The target was a DUF4358 domain-containing protein from Planococcaceae.

Target sequence: MAVTGYFLAAGCSPQESAAPPALLSAEEGRYSFLFIFEESTPIEETSTYTNEVLDKAMKKDLLYGSTITTQAEKFGLEVESYPVIVIMDSREIVLKAYSEKEALAFLEEQ

Starting nanobody, numbered sequentially along the chain: QVQLQESGGGLVQAGGSLRLSCAASGGTSSLRTMAWFRQAPGKAREFAAGIRLVTGSTDYEDSVKGRFTISRDNAKNTMYLQMNSLKPEDTAVYYCAATNDLILVFKIPPELFDYWGKGTQVTVSS

Predicted structure:
């Protein structure tokens, strides 16, 4: 099955916010982060938002990698608002965080 | 539409050096990450070196670290790859790639890049 190649088992949903395969973590126990901002956002000005999350992930040895984008449609993701932090393990999206606090709380529990 | 053009490839003896250039044109003010990928015959296209255009920070594939240096001339929208101590296994087509996204992963897959050059051949003879 191509783009819609989902399981015949009744687990698949049409809303499937599947992780972009290129962004999945390649390392067990570590996460990949996709930070999505509005199209008009100067990426240079996003570091205040992203740094604390990435620093915490790095200090806890949870950081595989990160991508910061204003091209939401490039990755085929449905999100509720901007900015959003999409956290992925080796298989799937594990959290869409709509605040820095939410992402930090997730990382604290890991 | 961003266009990328590589130059500087050629034939060189093992131990020698080459400098590749990638000139970027057309809508380049939004570019944030550029990289060199390489593809040996019959192999997958693999990351070699990358640079983040605002900060200047760089990443290298382990096999080229210490031998290759990526850099950029801000005024000319041109990225360079200085390749020293070349080995026969460095023989490949080298591709310039660019994206508007800021990419911070160490194993950078080619699927993250939006714009590609046509490639330049580097051949290292033993």
């Amino acid at each position: 099955m191509a783009v819609t190649g989902y399981f015949l088992a009744a687990g698949c949903s049409p809303q499937e916010s599947a992780a972009p395969p290129a962004l999945l973590s390649a390392e067990e126990g570590r996460y990949s982060f996709l930070f999505i901002f509005e199209e008009s956002t100067p990426i240079e000005e996003t570091s205040t938002y992203t740094n604390e999350v990435l620093d915490k992930a790095m200090k806890k040895d949870l950081l595989y990698g990160s991508t910061i984008t204003t091209q939401a449609e490039k990755f085929g993701l449905e999100v509720e608002s901007y900015p959003v932090i999409v956290i992925m393990d080796s298989r799937e999206i594990v959290l869409k965080a709509y605040s820095e606090k939410e992402a930090l709380a997730f990382l604290e529990e890991q | 539409q961003v266009q990328l053009q590589e130059s500087g490839g050629g034939l060189v003896q093992a131990g020698g050096s080459l400098r590749l250039s990638c000139a970027a044109s057309g809508g380049t003010s939004s570019l944030r990450t550029m990289a060199w990928f390489r593809q040996a015959p019959g192999k997958a296209r693999e990351f070699a070196a990358g640079i983040r255009l605002v900060t200047g920070s760089t990443d290298y594939e382990d096999s080229v670290k210490g031998r290759f240096t990526i850099s950029r001339d801000n005024a000319k929208n041109t990225m360079y790859l200085q390749m020293n101590s070349l080995k026969p296994e460095d023989t490949a087509v080298y591709y310039c790639a660019a994206t508007n996204d800021l990419i911070l992963v160490f194993k950078i897959p080619p699927e993250l890049f939006d714009y590609w050059g046509k490639g330049t051949q580097v051949t290292v003879s033993s």

All structures were computed, and changes in binding reflect how a structure prediction model rated each variant's interface, not measurements.

## Step 1: V54I, N100D, P109G

Combining V54I in the binder's CDR2 with N100D and P109G in CDR3 weakened predicted binding. V54 had rested against target E44 and P109 against target A22, and neither replacement kept a steady contact. Position 100 remained peripheral. Lost packing and a more flexible loop may both have contributed. The starting sequence remained the working design.

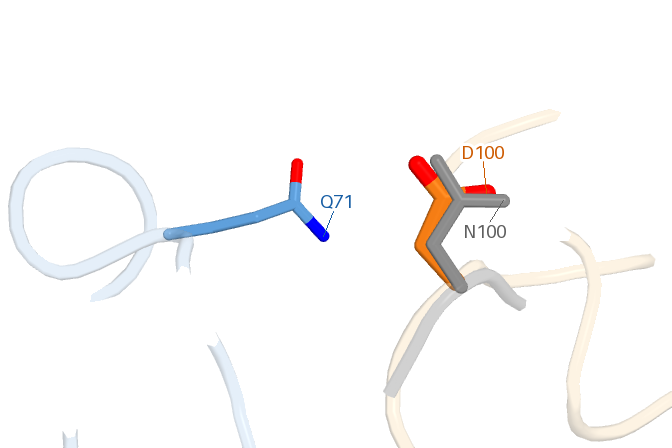
N100D near target Q71, with the old side chain gray, the new one orange and target residues blue. Throughout, dashed lines are the polar contacts of just the one model drawn; the text follows the consensus of the predictions, so the two can differ.

## Step 2: D101Y, L112I

The predicted effect of D101Y with L112I was strongly negative. Binder D101 had hydrogen-bonded to target T69 and Q71 and formed a salt bridge with K74, while binder L112 lay against target L23 and F75. The variant could not be placed reliably, so its contacts were unknown, but a bulky, neutral tyrosine probably suited the aspartate's polar site poorly. Both mutations were dropped.

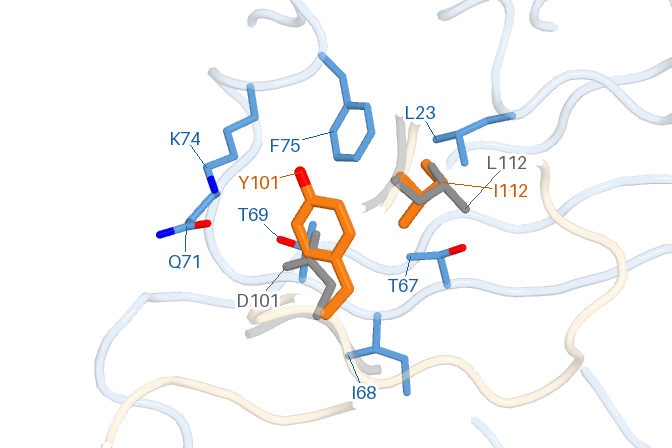
D101Y and L112I with target L23, T69, Q71, K74 and F75.

## Step 3: D101E, L102I, E111D

Predicted affinity fell sharply with D101E, L102I and E111D, and the set was discarded. The longer glutamate kept the bonds to target T69 and K74 but lost Q71 and spread against T67, I68 and F75. Binder I102 made the same contacts as leucine, and position 111 stayed marginal. Elsewhere, binder R32 lost its salt bridge to target E44, and binder T99 its hydrogen bond to K74. Keeping the charge at 101 apparently did not preserve the surrounding geometry.

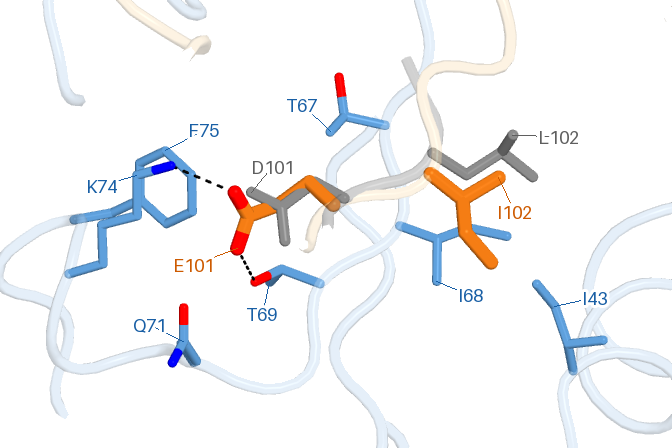
D101E and L102I with target I43, I68, T69, Q71 and K74.

## Step 4: L102I

On its own, L102I was favored by the calculation and entered the working design. Isoleucine retained the contact with target I43 and the backbone hydrogen bond to I68, although packing against I68 receded, as did that of binder L104 against target S66. The contacts did not explain the gain. One possibility was that a β-branched residue favored the extended backbone needed to pair with the target's strand.

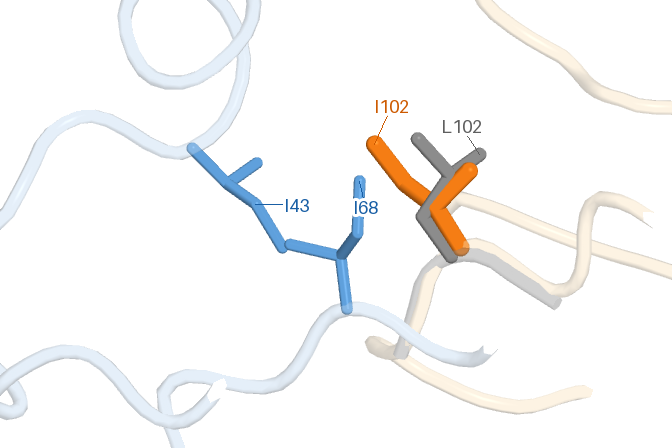
L102I beside target I43 and I68.

## Step 5: D114Y

The modelled interaction became much weaker with the CDR3 mutation D114Y, which was not kept. The aspartate had joined Q71 and K74 in a target loop through a hydrogen bond and a salt bridge. Tyrosine still touched and hydrogen-bonded to K74, but offered no countercharge. Binder D101 also lost its bond to Q71, and binder L112 its backbone bond to K74, suggesting that these polar contacts supported one another.

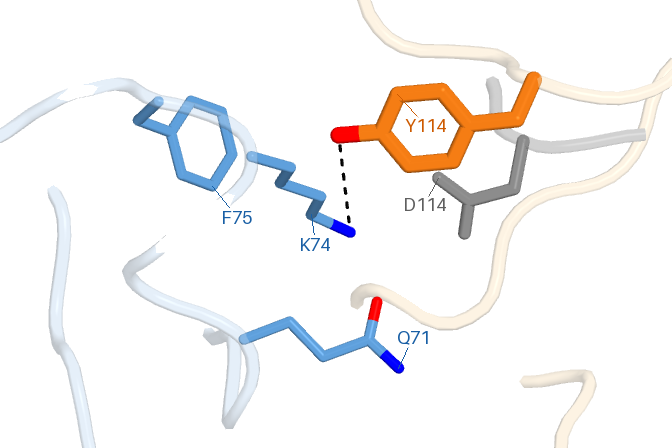
D114Y with target Q71, K74 and F75.

## Step 6: D101Q, V105S, L112F

D101Q, V105S and L112F together were heavily disfavored by the calculation. They removed a charge facing target K74, made the side chain over target G65 polar, and enlarged the one against L23 and F75. No dependable binding geometry emerged to show which mattered most, and the working design stood.

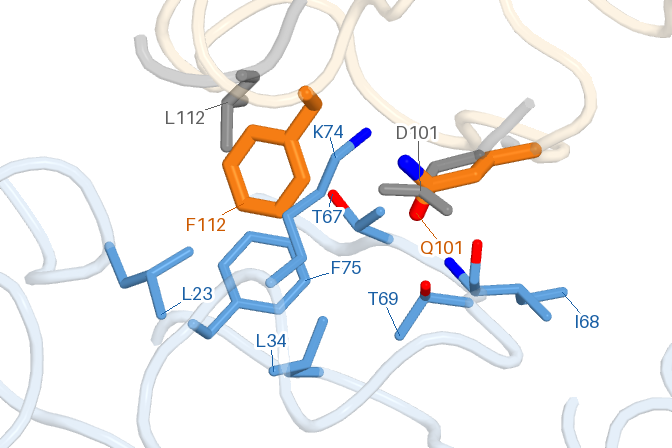
D101Q and L112F with target L23, T69, K74 and F75.

## Step 7: T99W, D101N, K107S

Predicted binding was far weaker with T99W, D101N and K107S, and none was retained. Tryptophan exchanged threonine's hydrogen bond to target K74 for packing against T67 and F75. Asparagine kept the bonds to target T69 and Q71 and reached the T70 backbone, but could not form the salt bridge. Position 107 only grazed target Y64 either way. The new contacts seemed poor compensation for those lost at K74.

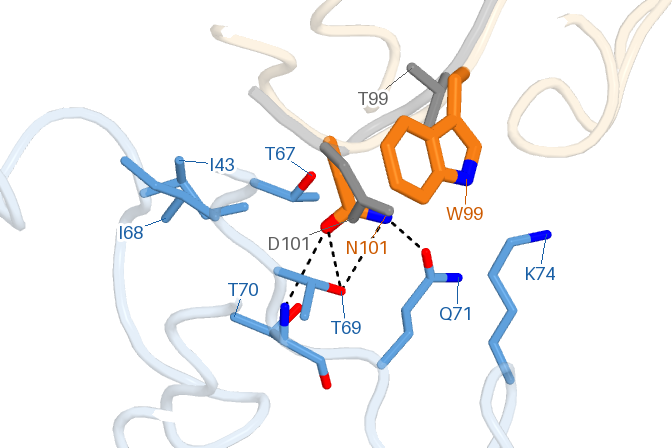
D101N and T99W with target T67, T69, T70, Q71 and K74.

## Step 8: D101G, L112F, D114E

With D101G, L112F and D114E, predicted affinity dropped steeply. Glycine removed one carboxylate that had engaged target Q71 and K74, glutamate lengthened the other, and phenylalanine added bulk beside target F75. The binder's placement was too uncertain to apportion the loss, and the mutations were set aside.

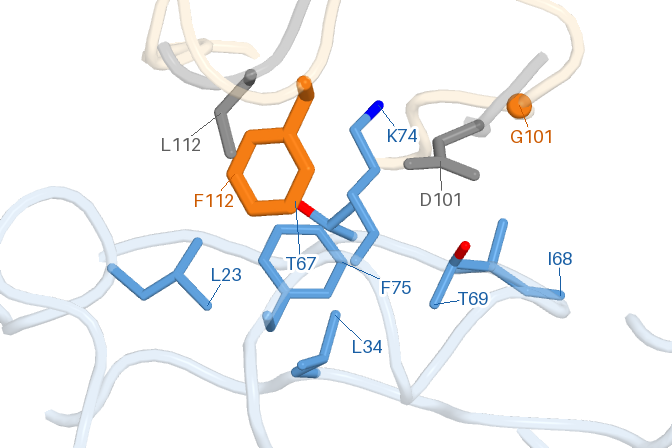
L112F and D101G with target L23, T69, K74 and F75.

## Step 9: D101N, L104A

Pairing D101N with L104A had a large negative predicted effect and left the working design unchanged. Alanine preserved the backbone hydrogen bond to target S66. Asparagine again bonded to target T69 and Q71 without the salt bridge, while binder T99 lost its bond to K74 and binder D114 its bond to Q71. This pointed to a need for charge as well as shape at 101, though the shortened side chain at 104 could have contributed.

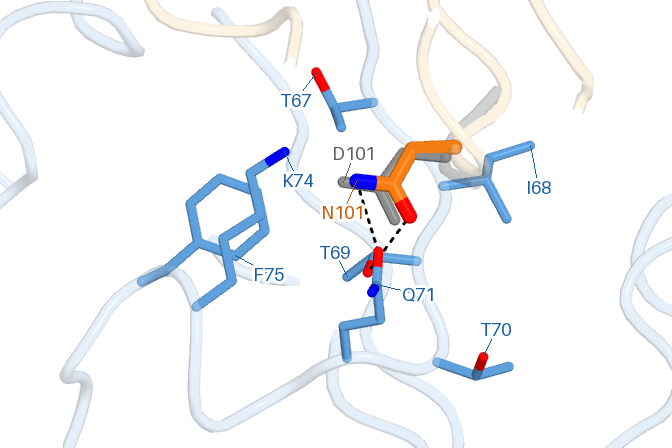
D101N with target T69, Q71 and K74.

## Step 10: D101E, D114T

The calculation strongly disfavored D101E with D114T, and the pair was dropped. Glutamate again reached target K74 but missed Q71. Threonine offered K74 a hydrogen bond in place of a salt bridge and also missed Q71. Binder T99 and L112 lost their bonds to K74, and a new salt bridge from binder K107 to target E27 apparently could not offset the disruption.

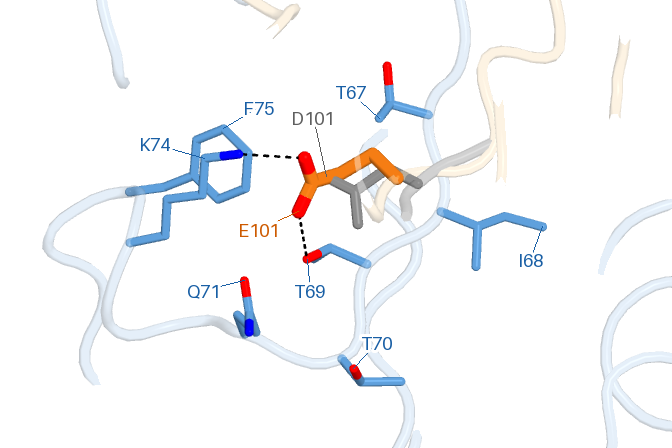
D101E with target T67, T69, Q71, K74 and F75.

## Step 11: V105Y, F106N

Predicted affinity rose with the CDR3 mutations V105Y and F106N, and both joined the working design. Valine had contacted only target G65, whereas tyrosine lay across Y64, G65 and S66 and hydrogen-bonded to S32. Position 106 went from brushing Y64 to making no steady contact. Since glycine leaves room for a ring to lie over a strand, tyrosine was the likelier source of the gain, although it was not tested alone.

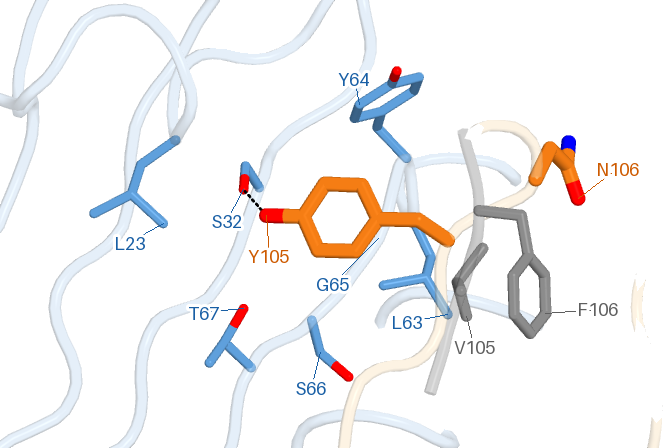
V105Y and F106N with target S32, Y64, G65 and S66.

## Step 12: N100H, L112Q, D114N

The modelled interaction weakened with N100H, L112Q and D114N, so they were not adopted. Histidine remained peripheral. Glutamine kept the contact with target L23 and the backbone bond to K74, and gained a hydrogen bond to T67, but no longer met F75. Asparagine held target Q71 without the salt bridge to K74. Losing nonpolar packing and charge pairing probably outweighed the new hydrogen bonds, which included one from binder Y105 to the L23 backbone.

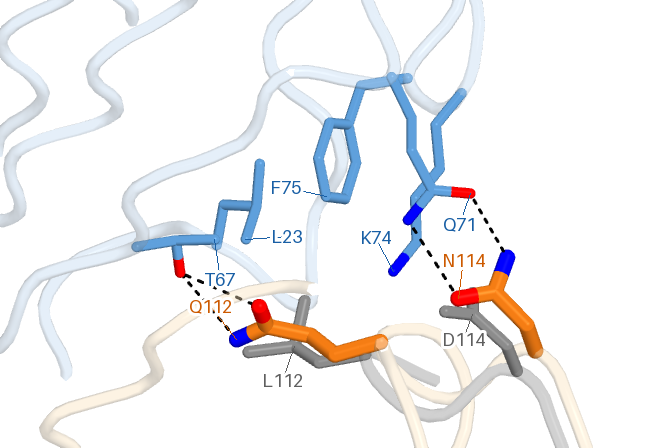
L112Q and D114N with target L23, T67, Q71, K74 and F75.

## Step 13: N100P, K107P, F113M

N100P, K107P and F113M, all in CDR3, strengthened predicted binding and were carried forward. P100 settled against target Q71, which asparagine had only skimmed, while P107 stayed marginal and M113 had no steady target contact. Binder Y105 traded its bond to target S32 for one to the L23 backbone and also pressed against L23. The prolines may have stiffened the loop in a suitable shape, but no mutation could be credited individually.

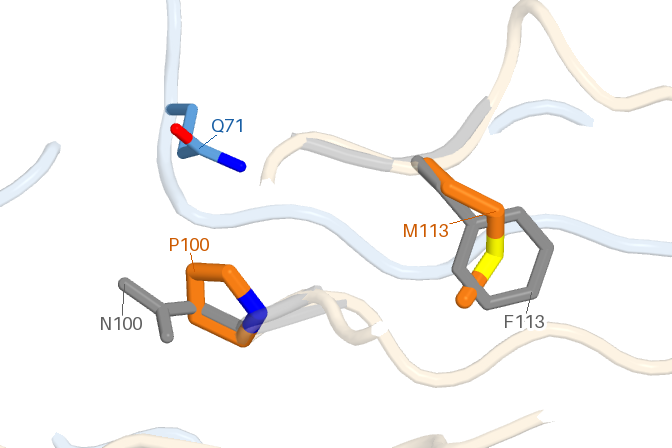
N100P and F113M with target Q71.

## Step 14: Y105H, N106L, L112I

The predicted effect of Y105H, N106L and L112I was negative, and the working design was retained. Histidine still covered target Y64, G65 and S66 and bonded to T67, but lost tyrosine's packing and hydrogen bond at L23. L106 remained peripheral, and I112 reproduced leucine's contacts. The smaller ring's shorter reach was the most visible explanation.

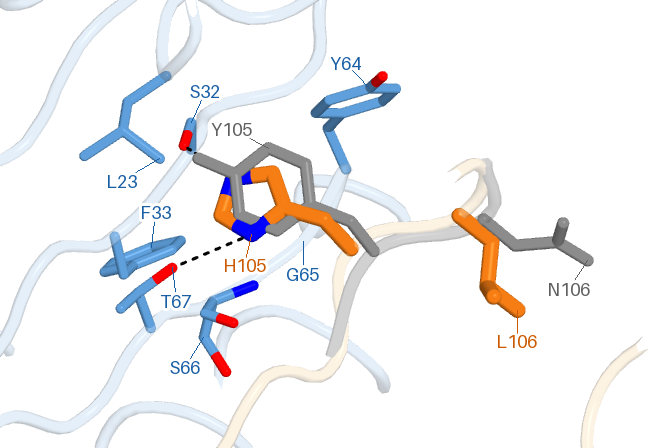
Y105H and N106L with target L23, Y64, G65, S66 and T67.

## Step 15: Y105F, P109A, D114Y

Predicted affinity fell with Y105F, P109A and D114Y, and all were discarded. Phenylalanine kept the ring's packing but had no hydroxyl for the target L23 backbone, while alanine still touched A22. Y114 leaned against target Q71 and K74 without the aspartate's polar bonds, and binder D101 lost its bonds to both. As in step 5, tyrosine at 114 seemed to unsettle its neighbors, though the overall loss was smaller in this background.

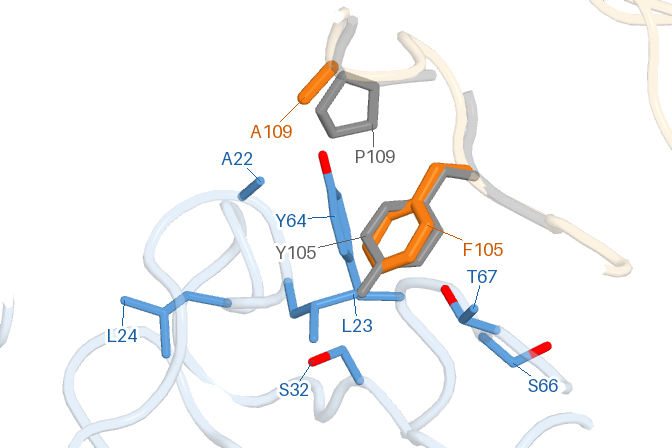
Y105F and P109A with target A22, L23, S32, Y64 and S66.

## Step 16: T99W

Alone, T99W made predicted binding much weaker and was not kept. Threonine by then made only glancing contact with target Q71 and K74. Tryptophan lodged against K74 and F75, while binder L112 lost its hold on both and binder P100 lost contact with Q71. The large ring appeared to crowd out existing interactions.

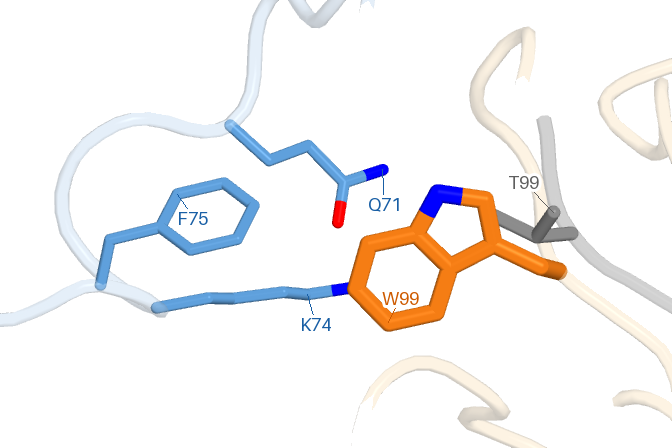
T99W with target Q71, K74 and F75.

## Step 17: I102P, Y105P

I102P with Y105P greatly weakened the modelled interaction, and both were dropped. Binder I102 had paired its backbone with target I68, and Y105 had spanned L23 and Y64 to S66. No trustworthy arrangement was obtained. Proline lacks a backbone NH and bends extended chains, so it plausibly disrupted strand pairing, besides removing the aromatic ring at 105.

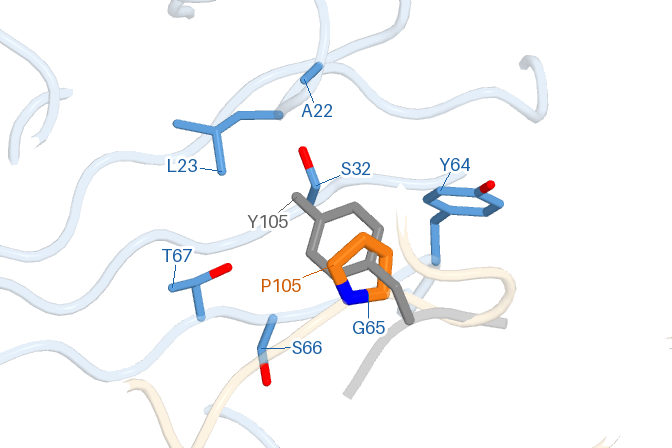
Y105P, with the variant laid onto the earlier design's pose, near target L23, Y64, G65 and S66.

## Step 18: T99W, D114L

T99W with D114L had a strongly negative predicted effect and was not adopted. The complex could not be modelled with confidence. Tryptophan probably brought the crowding inferred in step 16, while leucine could replace neither the aspartate's hydrogen bond to target Q71 nor its salt bridge to K74.

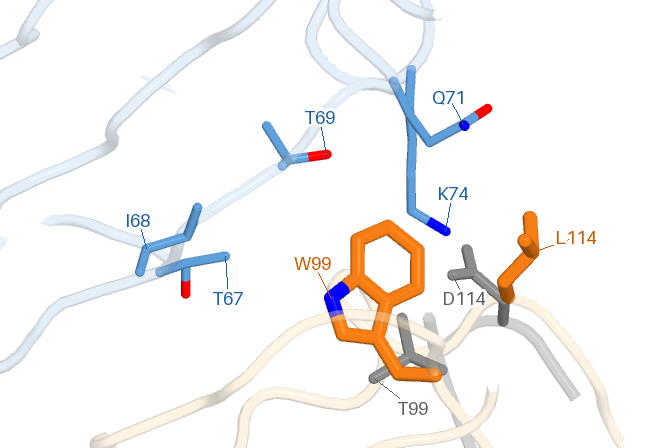
T99W and D114L with target T69, Q71 and K74.

## The resulting design

The best design came from step 13 and carried N100P, L102I, V105Y, F106N, K107P and F113M. Its predicted binding was far stronger than that of the starting nanobody, and its interface was modelled with confidence.

Final sequence: QVQLQESGGGLVQAGGSLRLSCAASGGTSSLRTMAWFRQAPGKAREFAAGIRLVTGSTDYEDSVKGRFTISRDNAKNTMYLQMNSLKPEDTAVYYCAATPDIILYNPIPPELMDYWGKGTQVTVSS

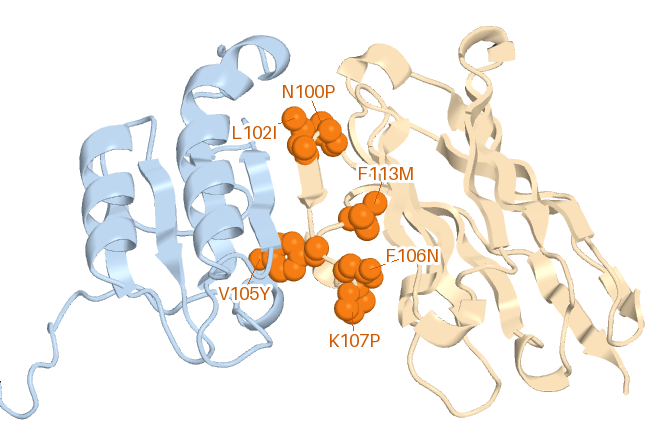
The whole final complex, with the target pale blue, the binder pale orange and side chains that differ from the start as orange spheres.

The predictions favored an interface carried mainly by CDR3, with aspartates at binder 101 and 114 engaging target Q71 and K74. Every variant that replaced either fared worse, although 101 was never changed alone. Binder 102 and 104 paired their backbones with target I68 and S66, and isoleucine was preferred to leucine at 102. Tyrosine suited 105, with its ring over target Y64 to S66 and its hydroxyl reaching the L23 backbone. Leucine at 112 against target L23 and F75, P100 against Q71, P109 and E111 against A22, and CDR1's R32 against I43 and E44 completed the interface.

The calculations argued against tryptophan at binder 99, neutral or longer replacements for the aspartates, and proline in the segment running along the target's strand. Added contacts were generally disfavored when they came at the expense of the network around target Q71 and K74.